# Mutations in a minibinder and their predicted effects on binding

The target is a dinitrogenase iron-molybdenum cofactor biosynthesis domain-containing protein from Eubacteriales.

Target sequence: MRMAISTGGRNFDKFVYARFGRSPYFLFCDSDDPQGTGDYQENPSLLGIDGAGIVVADFVAKEKVDVLITGRLGRNALKVIQAMNILAYTAPETMTLMEAIMAWKEGRLTQISESGARSSKMDVLNNV

Starting binder sequence: SKGTLRRMQKILSELSKEQAKVAKKSKEAGELLGDILKAMRQAAKRGKPEFFDSLAPLFSHILKQVKAKQQ

The two are predicted to dock like this:
């Protein structure tokens, strides 16, 4: 599956970045060969416009990803991600990029959704 | 430039009409398209045509999906 992961750096030992819309970089990769296919791109919208989450969600969607891993995802960005048929998962910023990919493969990451019952198991969504 | 701003305002006017039609049939779809329009208006206000031009195809793609579901 094609993946996007929010990160503060440009190698697999760097960590998941907590705020989706403010992430400095995104790792794009194939889940079957992360190290061989990894591509780090700068977030184009760090210039601080309102609605940055939608702009960043559009940026990620244009890479035709199937899966997004990030710390927290704002309501507006989540709506775009879901409309583009992207499955979003939360990972803590204490995980490296490689650890987050492996956790996802092993079914250990929680999916981000608007479901109230499942949202109670995730970090608070209202601050991104 | 004035020509770039005029172009973006014309596109916003057209997309606002489409959003209004969708909102009559679906609150959720209308809100999503409305949120994209807000981001497009902000990009225009900030003089960021690259973000505006990136978001216009997103709006059109989602509008197409929504119209297919409403038929």
């Amino acid at each position: 599956m094609r993946m996007a992961i929010s990160t503060g750096g440009r190698n697999f030992d760097k960590f998941v970045y907590a705020r989706f819309g403010r992430s400095p970089y995104f790792l794009f990769c194939d889940s079957d060969d992360p190290q061989g296919t990894g591509d780090y791109q700068e977030n184009p919208s760090l210039l601080g416009i309102d609605g940055a989450g939608i702009v960043v969600a559009d940026f990620v969607a244009k890479e035709k990803v199937d899966v997004l891993i990030t710390g927290r995802l704002g309501r507006n960005a989540l709506k775009v991600i879901q409309a583009m048929n992207i499955l979003a998962y939360t990972a803590p910023e204490t995980m490296t990029l490689m650890e987050a990919i492996m956790a996802w493969k092993e079914g250990r990451l929680t999916q981000i959704s608007e479901s109230g019952a499942r949202s109670s198991k995730m970090d608070v969504l209202n601050n991104v | 430039s004035k020509g770039t701003l005029r172009r973006m305002q014309k596109i916003l006017s057209e997309l606002s009409k489409e959003q209004a039609k969708v909102a009559k049939k679906s609150k959720e779809a209308g809100e999503l398209l409305g949120d994209i329009l807000k981001a497009m208006r902000q990009a225009a206000k900030r003089g960021k045509p690259e973000f505006f031009d990136s978001l216009a195809p997103l709006f059109s793609h989602i509008l197409k999906q929504v119209k297919a579901k409403q038929q």

All structures and effects on binding described here are computed predictions, not laboratory measurements.

## A20→K

Does A20→K reduce the binder's predicted affinity for the target?

Result: Yes, predicted affinity decreases, so the starting design remains the reference, the best design so far. A20 lies in the binder's first helix and has no consistent contact with the target, yet with lysine there the binder cannot be placed reliably. The contacts do not explain this loss.

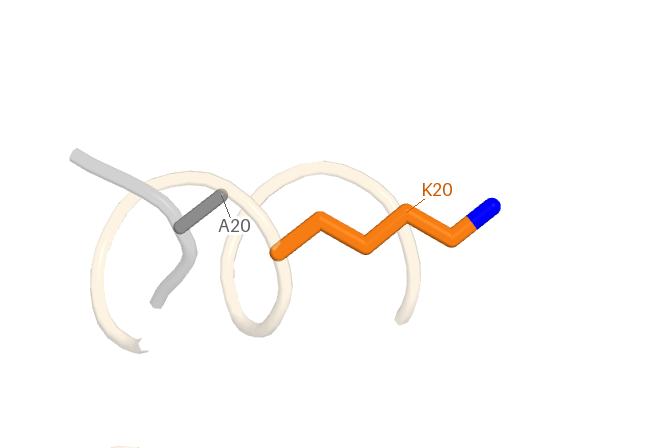
A20→K, with the old side chain in gray and the new one in orange; target residues, blue in the close-ups, are too distant to appear here. In every panel, a dashed line is a polar contact in that particular model; the text counts only contacts that most of the models share.

## Q42→S

Briefly, what is Q42→S expected to do to binding?

Result: It improves predicted binding, and this variant becomes the reference. Glutamine, in the binder's second helix, rests against D50 in a target loop, and serine keeps that partner. The contacts therefore offer no clear reason for the gain, though a short polar side chain may fit beside the loop more easily than a long one.

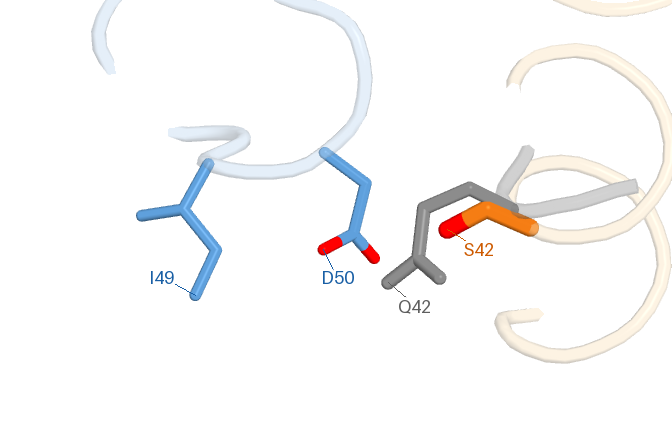
Q42→S beside target residues I49 and D50.

## Q65→I

Claim: the Q65→I variant is a better predicted binder than the reference. Agree or disagree?

Result: Disagree; it is predicted to bind far worse. Q65, in the binder's third helix, forms a hydrogen bond to the backbone of target A83. Isoleucine's hydrocarbon side chain cannot make that bond, and the variant has no dependable bound position. This suggests that the polar link helps secure this end of the helix.

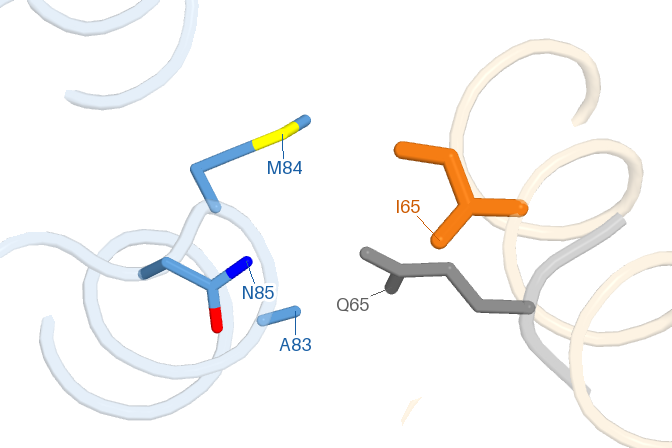
Q65→I with target residues A83, M84 and N85.

## D35→F

Would the D35→F variant be expected to bind less well than the reference?

Result: Yes, it is predicted to bind much less well. D35, in the binder's second helix, lies against target N76 and hydrogen-bonds to it. With phenylalanine, the modelled complex becomes uncertain. The likely cost is the exchange of a small hydrogen-bond acceptor for a bulky ring with no polar group.

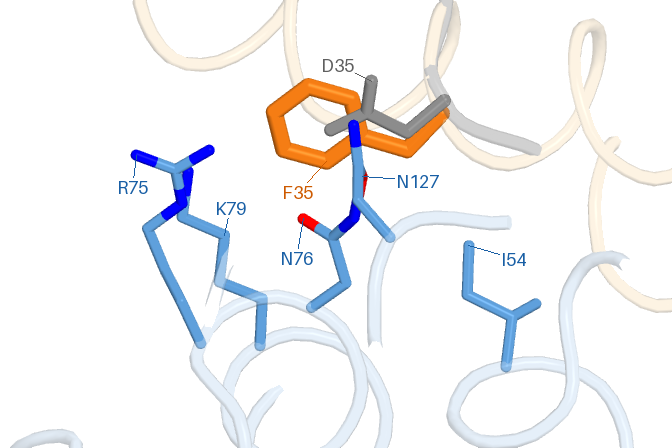
D35→F overlaid on the reference pose, near target residues I54, R75, N76 and K79.

## L58→H

Is L58→H likely to hurt the interaction with the target?

Result: Yes, it is predicted to hurt it badly. From the third helix, binder L58 touches target D58 and the hydrophobic target residues V80 and M84. The histidine variant yields no trustworthy arrangement of the two proteins. A flat, polar ring probably matches this largely greasy patch poorly in both shape and chemistry.

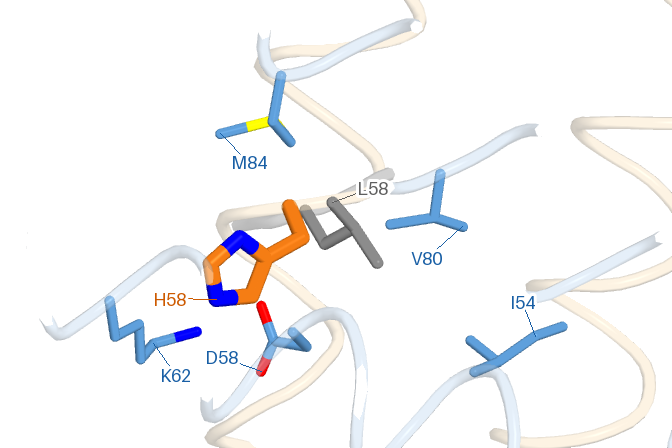
L58→H superimposed on the reference pose, among target residues I54, D58, V80 and M84.

## D35→Y

Does the D35→Y variant retain less predicted affinity than the reference?

Result: Yes, it is computed to retain less. Tyrosine still leans on target N76 but lacks the hydrogen bond that aspartate makes, and binder L58 also loses touch with target M84. The penalty is milder than for phenylalanine, perhaps because the hydroxyl suits polar surroundings better, but neither ring replaces aspartate.

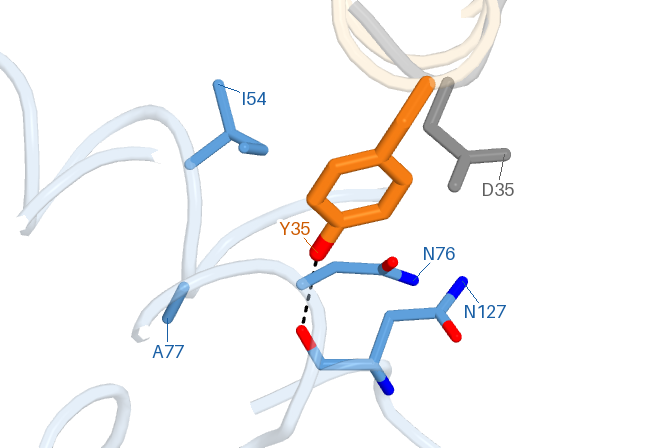
D35→Y with target residues I54, N76, A77 and N127.

## L32→A

Does L32→A lower the binder's modelled affinity for the target?

Result: Yes, modelled affinity falls sharply. L32, in the binder's second helix, sits against target K79, whose long carbon chain offers a nonpolar surface beneath its charged tip. With alanine, no convincing complex emerges. A lone methyl group is presumably too short to fill the space between the proteins.

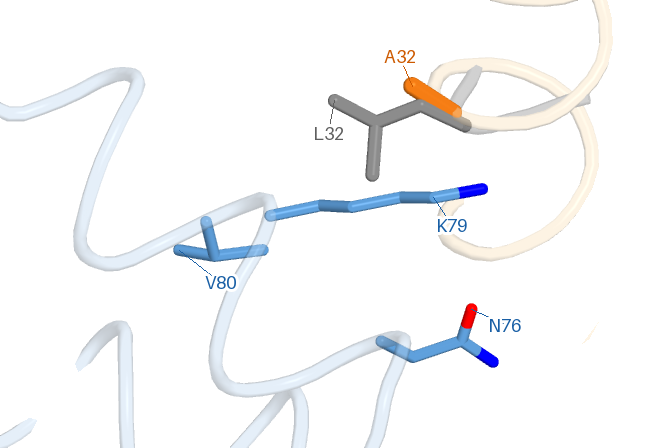
L32→A placed on the reference pose, facing target residues N76, K79 and V80.

## D35→P

In short, how is D35→P predicted to affect binding?

Result: It severely impairs predicted binding and leaves the binder's placement unresolved. Proline cannot reproduce aspartate's hydrogen bond to target N76. It also lacks the backbone amide hydrogen that a helix relies on, so it may distort the binder's second helix as well.

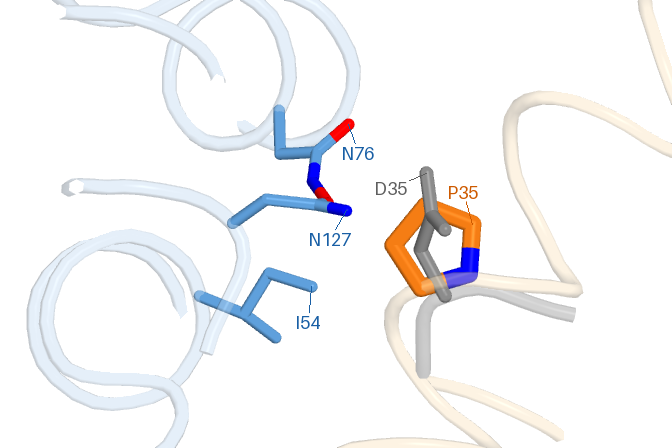
D35→P overlaid on the reference pose, with target residues I54, N76 and N127.

## H61→K

Claim: H61→K gives better predicted binding than the reference. Agree or disagree?

Result: Disagree; predicted binding is worse. H61, in the binder's third helix, contacts target M84, and lysine does too, so no lost partner accounts for the decline. Possibly a compact ring covers methionine better than a flexible, charged chain does.

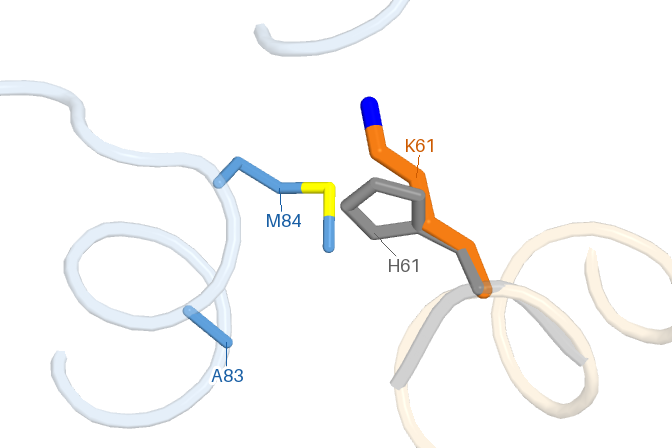
H61→K next to target residues A83 and M84.

## L58→K

Would the L58→K variant be predicted to bind more weakly than the reference?

Result: Yes, far more weakly in the prediction. Leucine's contacts with target D58, V80 and M84 give way to an ill-defined complex. Lysine could in principle pair with target D58, but putting a charge beside valine and methionine probably costs more than such a pairing would return.

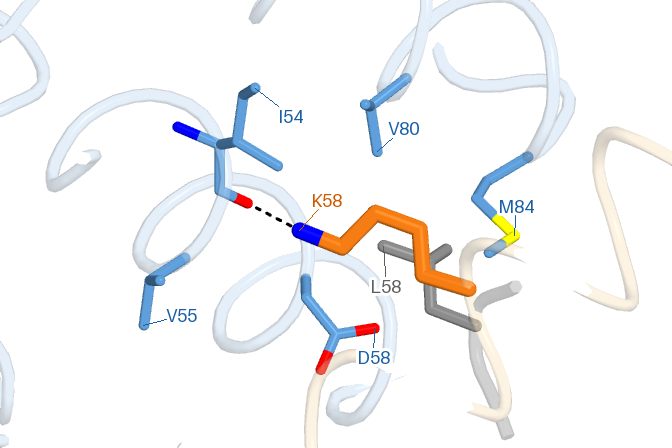
L58→K among target residues I54, V55, D58, V80 and M84.

## Q65→H

Is Q65→H likely to harm the interaction with the target?

Result: Yes, the predicted harm is large, and the binder has no reliable position on the target. Unlike isoleucine, histidine can donate a side-chain hydrogen bond, but its rigid ring may not reach the backbone of target A83 as glutamine's amide does. Reach and geometry appear to matter here as well as polarity.

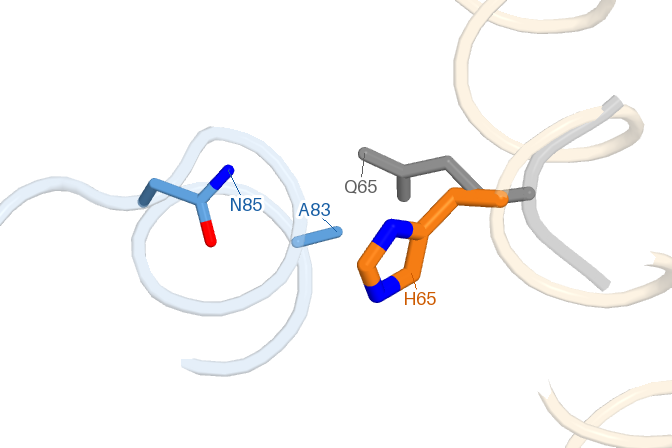
Q65→H superimposed on the reference pose, near target residues A83 and N85.

## L32→F

Does the L32→F variant keep less computed affinity than the reference?

Result: No, its computed affinity is much higher, and the reference now carries Q42→S + L32→F. Where leucine meets only target K79, phenylalanine spreads across target N76, K79 and V80. The larger hydrophobic side chain seems to fill space that leucine leaves open, which fits the loss seen with alanine.

Contacts also appear elsewhere. Binder E28 forms a salt bridge with target K79, binder H61 hydrogen-bonds to the backbone of target A83, and binder Q65 settles against that same alanine. The ring may thus help seat both the second and third helices.

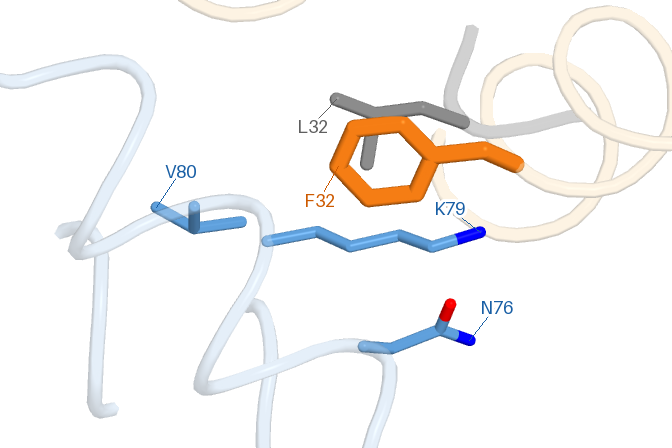
L32→F with target residues N76, K79 and V80.

## S42→T

Does S42→T reduce the binder's expected affinity for the target?

Result: Yes, expected affinity drops steeply. In the reference, binder S42 only grazes target I49 and D50, yet one added methyl group leaves the bound arrangement in doubt. Size alone is an unlikely cause, since the starting design accommodates glutamine. Threonine branches at the beta carbon, next to the backbone, which may crowd the target loop or strain the binder's helix.

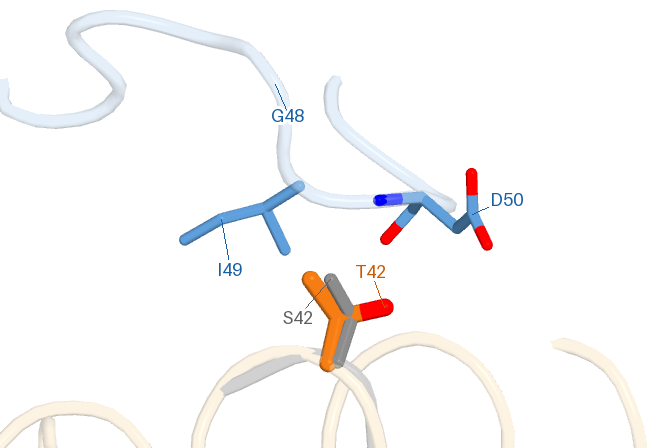
S42→T placed on the reference pose, beside target residues G48, I49 and D50.

## L58→F

Briefly, what does L58→F do to modelled binding?

Result: It greatly impairs modelled binding. Leucine in the current reference nestles against target D58 and V80, whereas the phenylalanine variant finds no clear fit. Because the ring is hydrophobic too, the problem is probably its shape or bulk. Together with histidine and lysine, it points to a site that prefers a nonpolar side chain of leucine's dimensions.

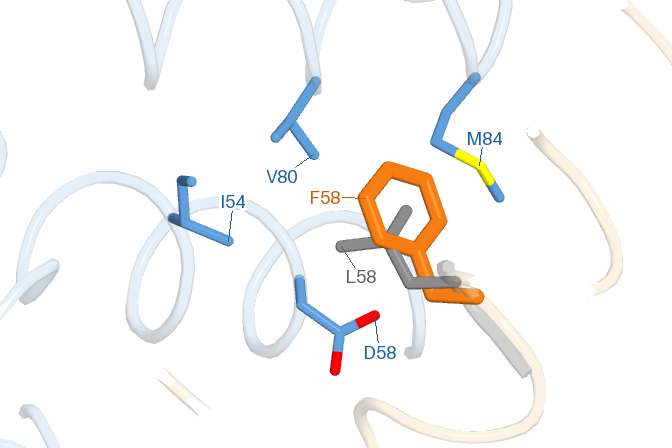
L58→F among target residues I54, D58, V80 and M84.

## S42→V

Claim: the S42→V variant is predicted to bind better than the reference. Agree or disagree?

Result: Disagree; it is predicted to bind much worse. Serine's light touch on target I49 and D50 is replaced by a complex too uncertain to read. Valine has roughly threonine's shape without its hydroxyl, so their similar outcomes support beta branching as the shared difficulty.

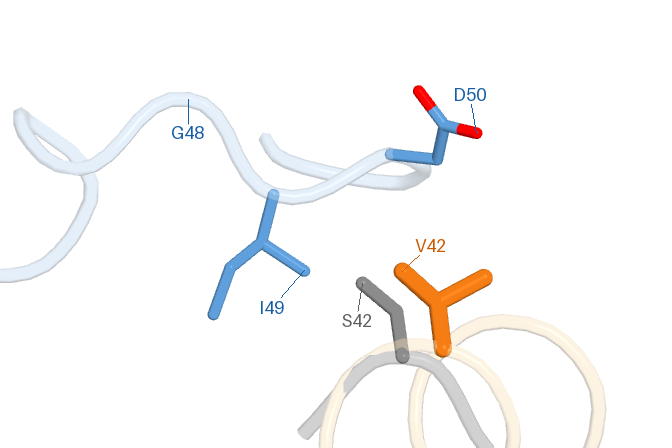
S42→V beside target residues G48, I49 and D50.

## F51→I

Would the F51→I variant be expected to bind the target less well than the reference?

Result: No, it is expected to bind better, and the mutation joins the reference. F51, in the binder's third helix, touches target P44, I49 and V55, while isoleucine keeps only V55. The contacts alone do not explain the gain. One possibility is that a smaller hydrophobic side chain preserves the useful packing without pressing a ring against the target loop.

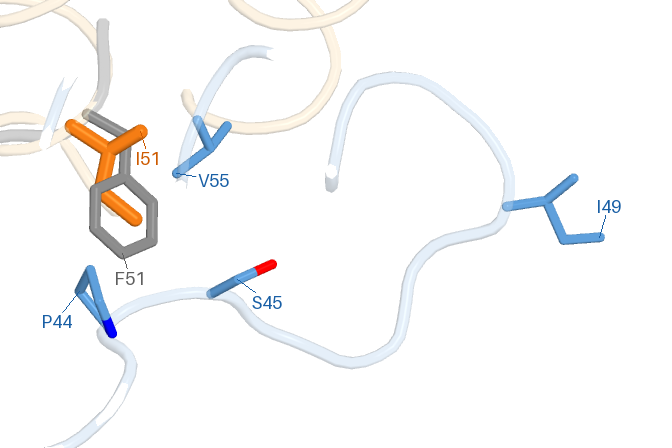
F51→I with target residues P44, S45, I49 and V55.

## E28→F

Is E28→F likely to weaken the interaction with the target?

Result: Yes, it is predicted to weaken it. E28, in the binder's second helix, makes a salt bridge with target K79; phenylalanine lies against that lysine but cannot pair with its charge. Binder H61 also loses its hydrogen bond to the backbone of target A83, and binder Q65 its packing against that residue. The charge pair may help hold the binder at a favorable angle.

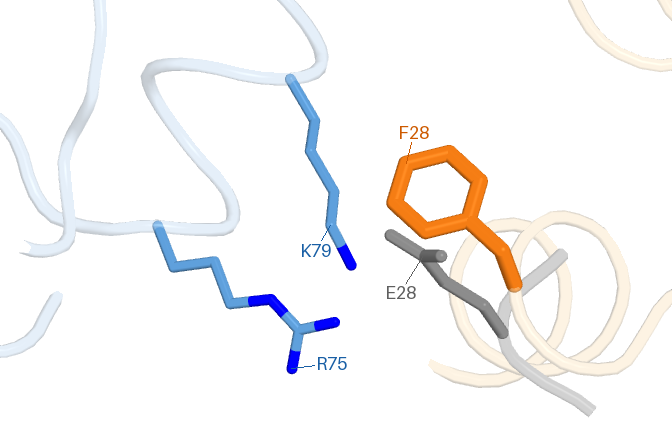
E28→F near target residues R75 and K79.

## F32→E

Does the F32→E variant retain less modelled affinity than the reference?

Result: Yes, it is modelled to retain far less. The ring's broad contact with target N76, K79 and V80 shrinks to a glancing one with K79. Glutamate forms no salt bridge with that lysine, and the existing one from binder E28 disappears, as do binder D35's hydrogen bond and packing with target N76. A third acid between two others may repel them, besides leaving a nonpolar surface uncovered.

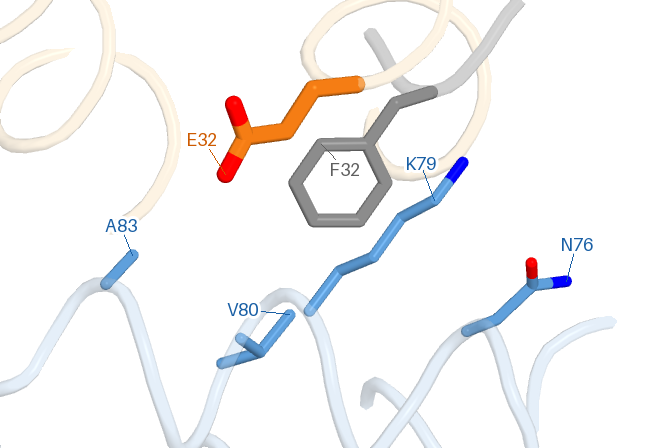
F32→E with target residues N76, K79, V80 and A83.

## Q42→S + L32→F + F51→I

The best design overall carries these three mutations and is predicted to bind far better than the starting design, with a confidently modelled interface.

Final binder sequence: SKGTLRRMQKILSELSKEQAKVAKKSKEAGEFLGDILKAMRSAAKRGKPEIFDSLAPLFSHILKQVKAKQQ

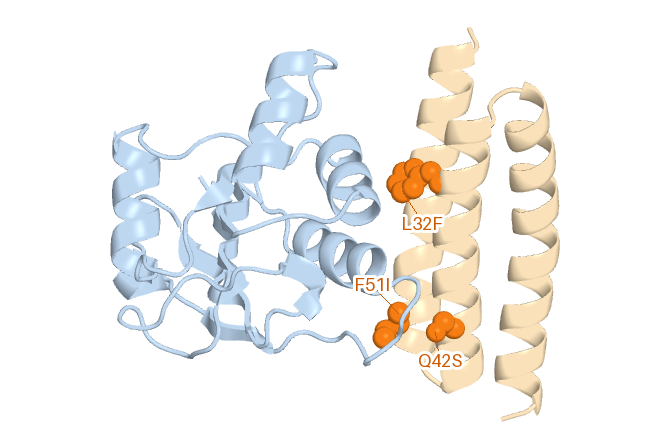
The whole final complex, with the target in pale blue, the binder in pale orange and the side chains changed by Q42→S + L32→F + F51→I as orange spheres.

## What this target wants from a binder

The predictions favor a closely fitted hydrophobic center on the binder's second and third helices. Binder position 32 does best with an aromatic ring across target N76, K79 and V80, and position 58 with leucine against target D58 and V80. At binder position 51, isoleucine on target V55 is preferred to phenylalanine. Binder I36 adds contact with target I54, and binder L55 with target V55 and D58, though neither is varied here.

Around this center, the predictions favor specific polar partners: binder E28 for target K79, binder D35 for target N76, and binder H61 and Q65 for the backbone of target A83, with H61 also covering target M84. Binder S54, also untested, hydrogen-bonds to target D58 and K62. Beside the target loop at I49 and D50, binder position 42 does best with small, unbranched serine.

In the binder, the predictions disfavor beta branching at 42, a tiny or acidic side chain at 32, rings or positive charge at 58, and aromatics or proline at 35. Phenylalanine at 28, lysine at 20 or 61, and isoleucine or histidine at 65 also lower predicted binding. Of the sites where phenylalanine is introduced, only position 32 benefits, so the predictions favor matching each side chain to its site over adding hydrophobic bulk.